# Shaping a nanobody against a bacterial lipoprotein carrier

Our target was the bacterial outer-membrane lipoprotein carrier protein, which ferries lipoproteins across the periplasm.

Target sequence: MRKFLIASLVVVCSFGAGLNFKSLQSDFTQTVFSEGKSVNYKGRFYAKSDNTALWIYESPTPKRIYFDKDKVVVIEDELEQAIISRLDDTPNLTQVLAHAEQIQPTLYKAIYDGVEYFITIKNTLPTTIDYKDKLSNKIKITLSNPVKDALIPKETLTPVIPQGYDIVNQ

The site consisted mostly of strands and loops, mixing aromatic and aliphatic side chains with polar and charged ones.

Starting nanobody: QLQLVESGGGLVQAGGSLRLSCTASGSNYDMGWFRQGPGKEREFVASIMWFLGGTYYVDSVKGRFTISRDNAKNTLYLQMNSLKSEDTAVYYCAAQFPGLGFTYIHWGKGTRVTVSS

Modelled complex:
């Protein structure tokens, strides 16, 4: 006499979960607005859900910014310098997106460290990110051909500091 | 390390002027001033963009404070005129690397400004 106990599994959908990507990469234009003027930074980024990322700024001033869970490495070739900063929290785009809340059909909002981010989604992919930074600059980042969940080789996100650069630790 | 060294703070009578300076190593940083008054949270005062030279001010200092930058000396300035007792605070220099939404601000140690009546 053995009765099979069927526990009713009630699936509770957790809402408030944001946009969850294992990885995201894109070309971008970052427009910074100040006093009715603007400048366009251009580059490419790679970001993973494990809190690693690389932002490559190509113009107007080249630099590479590597994010890890507890540090940031900035490589500034014009200065032949690498800056290594230890941080208690190194947010990256995938973490901002994971905490974003849908507020309209194509618009998400995230708040991180006192900054409000507005993320526009098209065809399941982010296309723009708008925010006001802590220096009161208005920022718009426009993504070109974003790709989600592609494999990003570990070496892509590993800083390589060219020989002869000054290394500045913070 | 990126070093932000403030100077120019002190005691001044209301209606007076001070000029704060902040020397930074490196280039291509957006920079600004923040202040923290007694019992208050740190607040934004003014900022200047590296490439644009564009500026922002909090409303309470507009027309009285002027932010400027000497790129050849990597020095940020805050000219403070018509000072009021409410401007009493520790003033912090700040520098930001341009980074996507993930604002990173390096802080100076601060310089104290006291405005007496």

We number each chain sequentially, rather than by antibody convention. All structures and outcomes here were computed, and none was measured in an experiment.

## 1. Q96→H, T103→D, Y104→L

With Q96→H, T103→D and Y104→L, computed binding went down from the start. Binder positions 96 and 104 lost their hydrogen bonds to target D133 and S85, respectively, while the new aspartate sat near D133. Lost bonds and charge repulsion may both have contributed.

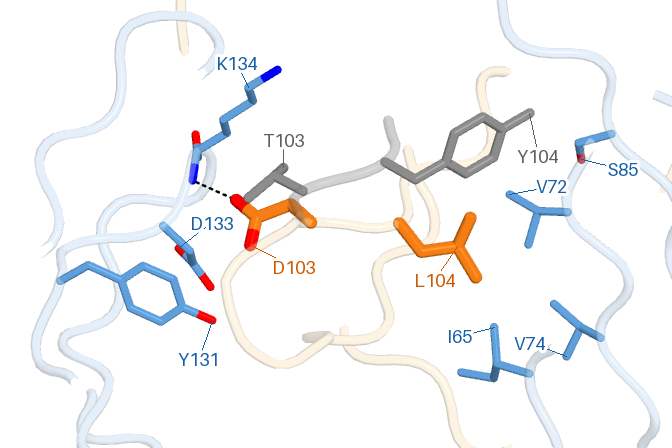
T103→D and Y104→L are shown with old side chains gray, new ones orange, and target residues, including V74, S85 and D133, blue. These views use one predicted model apiece and draw its polar contacts as dashes; a bond that most other predictions lack is treated as absent in the text.

## 2. F97→R, G101→P, I105→L

Together, F97→R, G101→P and I105→L had a positive predicted effect, and this variant became the current lead. The nanobody shifted, and its residue 101 traded a backbone hydrogen bond to target Y131 for packing against W55, Y57 and F67, plausible partners for a nonpolar ring. Binder L105 reached target L135 as well as K134, while R97 made little contact.

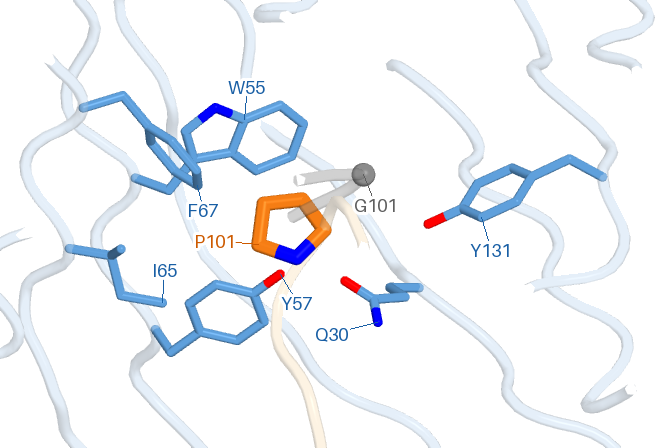
G101→P appears near target W55, Y57 and F67, with the old binder overlaid on the new pose.

## 3. G32→L, M49→S, Y56→N

G32→L, M49→S and Y56→N sent computed binding sharply down. Binder M49 had rested against target V32, S34 and N137, and Y56 against S136. The variant could not be placed reliably, so we had no new contacts to interpret.

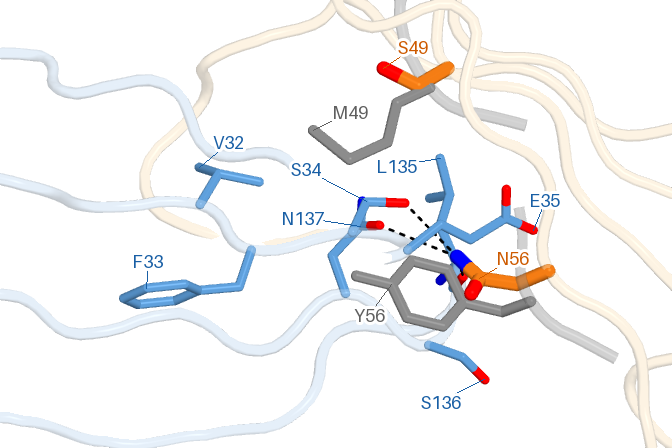
Y56→N and M49→S are shown with target V32, S34, S136 and N137.

## 4. Y56→K

Y56→K left computed binding essentially unchanged, and the current lead stayed. Lysine lay against target S136 as tyrosine had, suggesting that this contact did not require a ring.

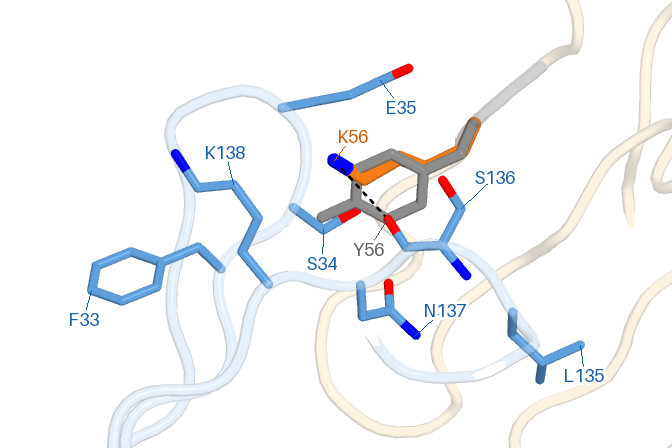
Y56→K appears beside target S34, E35 and S136.

## 5. F51→A, G54→S, P101→G

For F51→A, G54→S and P101→G, the predicted effect was negative. Binder S54 gained a hydrogen bond to target S34, while position 51 remained in marginal contact. Glycine at 101 recovered the bond to target Y131 but surrendered proline's aromatic neighbours, possibly the costlier change.

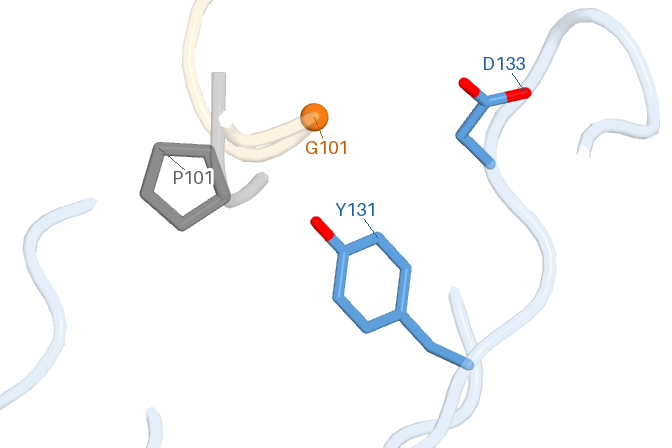
P101→G is shown near target Y131 and D133, with the old binder superimposed on the new pose.

## 6. F51→I

F51→I alone sent computed binding up and was carried forward. Phenylalanine had only grazed target Y41 and T61, whereas isoleucine settled against V39. Its branched shape probably fitted this strand better, and nearby binder T55 gained a backbone hydrogen bond to target E35.

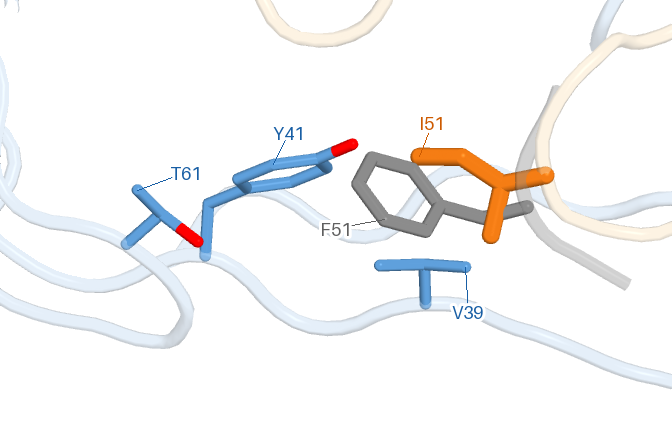
F51→I appears with target V39, Y41 and T61.

## 7. Y104→E

After Y104→E, computed binding went down. Tyrosine had touched target V72 and L87 and hydrogen-bonded to S85. Glutamate kept only the L87 contact and approached target D88, apparently exchanging useful interactions for repulsion in this pose.

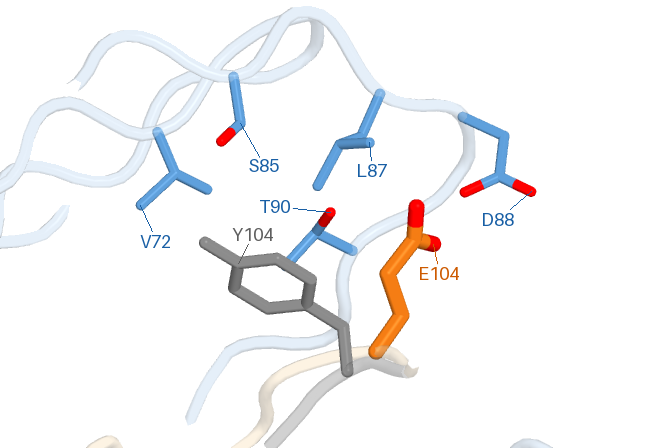
Y104→E is shown among target V72, S85, L87 and D88.

## 8. F102→W

F102→W had a negative predicted effect. Tryptophan retained contact with target W55, P91, L93 and Y117 and added F67 and Y131, but the backbone hydrogen bond to Y131 disappeared. The bigger ring may have displaced the binder's main chain.

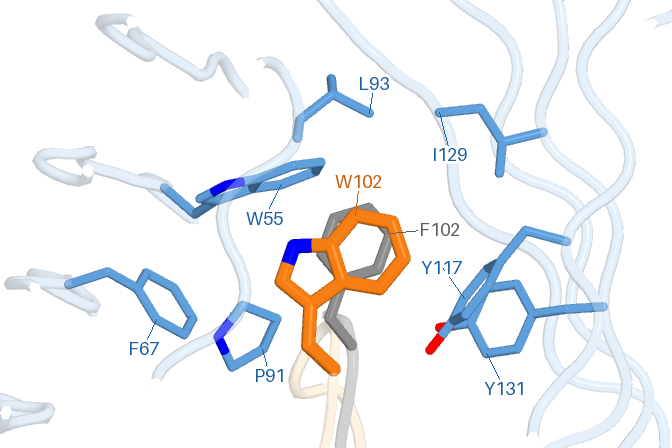
F102→W appears among target W55, F67, Y117 and Y131.

## 9. D30→M

With D30→M, computed binding went down steeply. Both side chains merely brushed target L135 and N137, so direct contacts did not explain it. Binder Q96, however, lost its hydrogen bond to target D133 and its packing against L135, hinting at an indirect role for the aspartate.

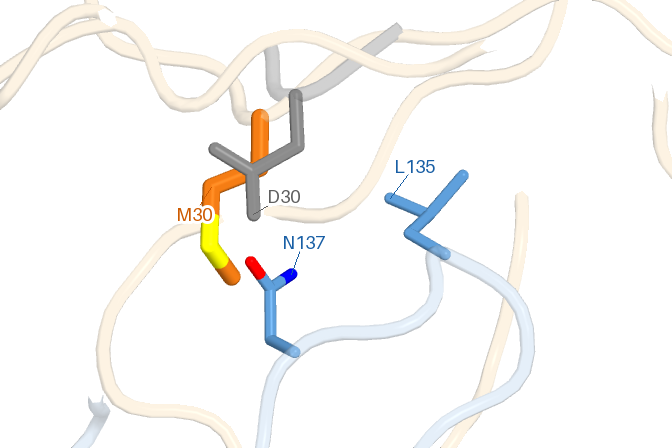
D30→M is shown beside target L135 and N137.

## 10. D30→M, Y56→L, G99→L

Combining D30→M, Y56→L and G99→L gave a strongly negative predicted effect. Binder residue 56 lost its hydrogen bond to the backbone of target F33, and residue 99 switched its backbone bond from target Y57 to Q30. Since D30→M had been so costly alone, we could not assign blame to either leucine.

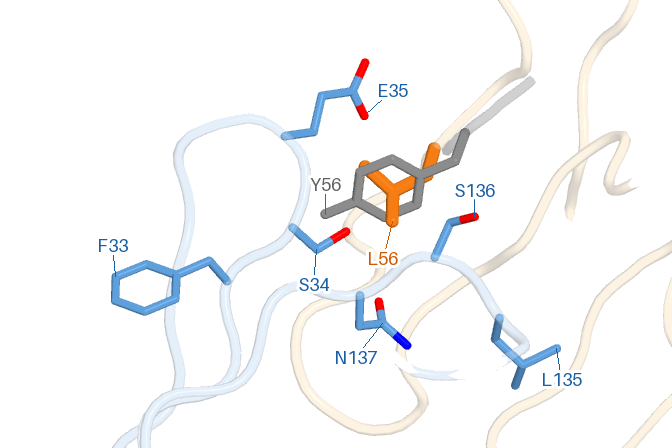
Y56→L appears with target F33, S136 and N137.

## 11. G54→S, P98→S, Y104→E

G54→S, P98→S and Y104→E moved computed binding up, and all three entered the current lead. Binder S54 hydrogen-bonded to target S34, while residue 98 released target K63. The pose shifted, bringing binder L2 to target D88 and R97 to D89.

Binder E104 now lay against target D113, another like charge. Both Y104→E and G54→S had appeared in losing variants, so the gain probably depended on the combination and its new pose.

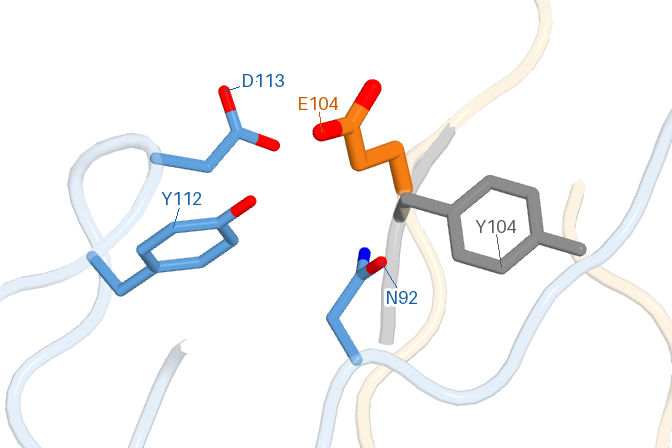
Y104→E is shown near target N92, Y112 and D113, with the old binder laid over the new pose.

## 12. T55→V, R97→T, T103→F

The predicted effect of T55→V, R97→T and T103→F was strongly negative. Binder R97 had formed salt bridges with target D88 and D89, which neutral threonine could not replace. The nanobody moved, and new packing between its F103 and target V72 evidently did not compensate.

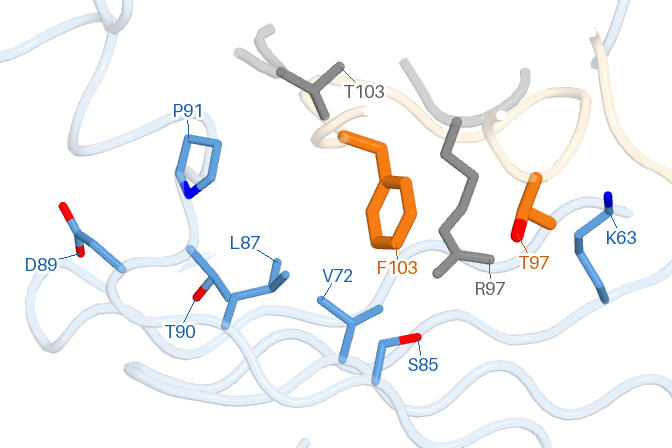
R97→T and T103→F appear with target K63, V72 and D89.

## 13. G99→A, P101→E, F102→Y

Under G99→A, P101→E and F102→Y, computed binding went far down. In an altered pose, binder residue 99 lost its backbone bonds to target Q30 and Y57, and residue 102 kept only target P91 from its extensive contacts. Added charge and a hydroxyl probably suited this largely nonpolar region poorly.

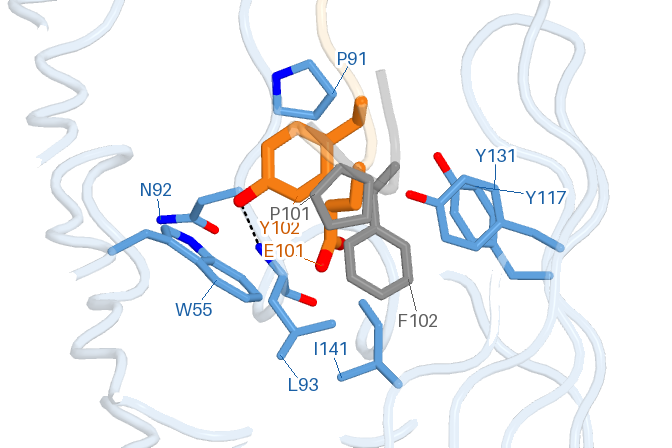
F102→Y and P101→E are shown among target W55, P91, L93 and Y131.

## 14. M49→D, S54→T, G99→K

M49→D, S54→T and G99→K produced a large negative predicted effect. Aspartate lost methionine's packing against target L135 and N137, and threonine touched target S34 without hydrogen-bonding. Lysine preserved the backbone bonds at binder position 99, so the damage may have arisen elsewhere.

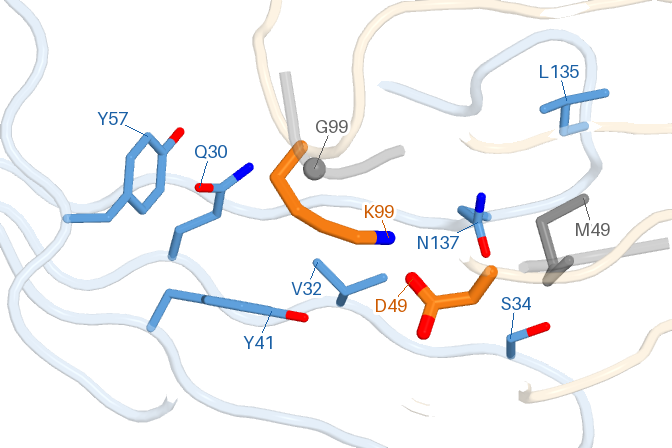
G99→K and M49→D appear with target Q30, Y57, L135 and N137.

## 15. G32→A, L52→H, P101→S

With G32→A, L52→H and P101→S, computed binding went down markedly. Histidine bonded to the backbone of target S38, but leucine's hold on K37 was gone. Serine replaced proline's packing against target Q30, W55 and I141 with hydrogen bonds to Q30 and Y131. Polar bonds seemed a poor substitute for nonpolar fit.

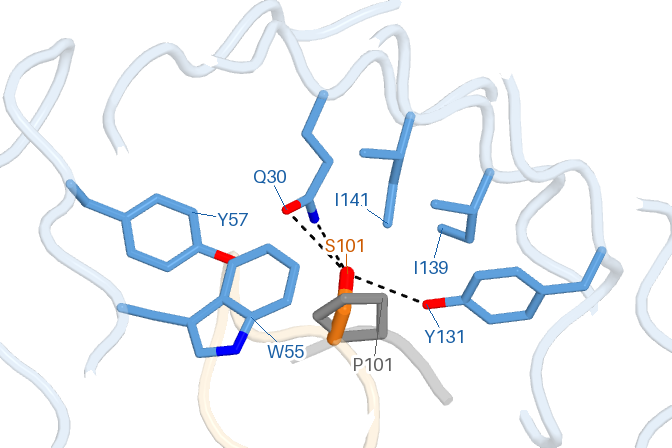
P101→S is shown with target Q30, W55, Y131 and I141.

## 16. S54→Y, F102→L, L105→W

For S54→Y, F102→L and L105→W, the predicted effect was heavily negative. The pose changed, and binder residue 54 lost its hydrogen bond to target S34. Leucine at 102 touched target L93, V96 and Y117 but lost W55 and the backbone bonds to N92 and Y131, perhaps fitting less well than a flat ring.

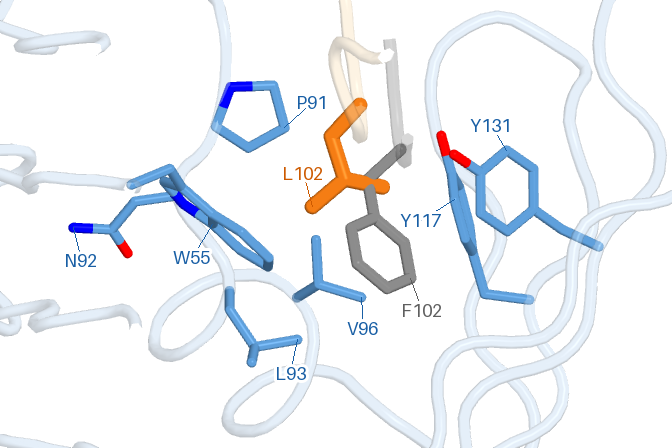
F102→L appears among target W55, N92, L93, V96 and Y117.

## 17. L52→V

L52→V by itself drove computed binding sharply down. Leucine had spanned target K37, S38 and V39, with a backbone hydrogen bond to K37. Valine retained only the packing against K37, suggesting that it was too short to cover this strand.

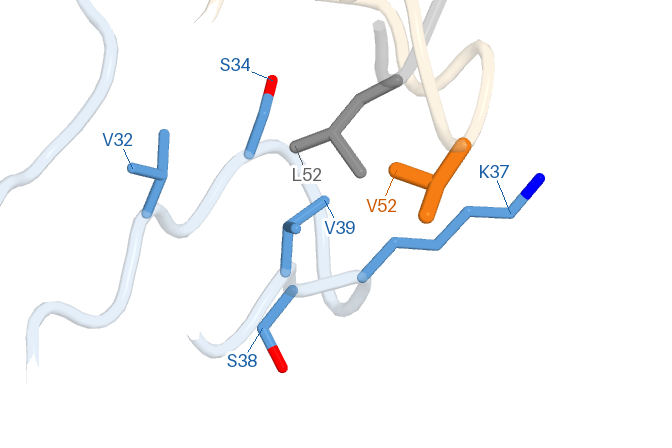
L52→V is shown beside target K37, S38 and V39.

## What this target wanted

The best design was variant 11, carrying F51→I, G54→S, F97→R, P98→S, G101→P, Y104→E and I105→L. Its computed binding was far above the start, and its interface was confidently predicted.

Final sequence: QLQLVESGGGLVQAGGSLRLSCTASGSNYDMGWFRQGPGKEREFVASIMWILGSTYYVDSVKGRFTISRDNAKNTLYLQMNSLKSEDTAVYYCAAQRSGLPFTELHWGKGTRVTVSS

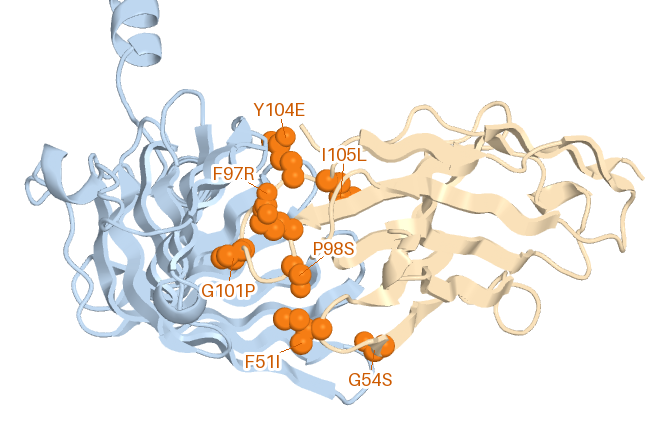
The final complex is shown with the target pale blue, the binder pale orange, and side chains that differ from the start as orange spheres.

The predictions favored a nonpolar binder loop, L100, P101 and F102, against the target's aromatic surface around W55, Y57 and Y131, secured by backbone hydrogen bonds from binder G99 and F102. Along target S34 to Y41, they favored isoleucine at binder position 51, leucine at 52 and, in the final combination, a hydrogen-bonding serine at 54.

Hydrophobic binder residues F34, F44, M49 and L105 surrounded target L135. Binder Q96 hydrogen-bonded to target D133, and positively charged R97 met target D88 and D89. Binder position 56 tolerated lysine, while glutamate at 104 succeeded only alongside other mutations.

The predictions argued against shortening binder L52, enlarging F102 or replacing D30 with methionine. Less certainly, because those mutations came in groups, they also disfavored removing the charge at 97 or putting polar side chains at 49 and 101.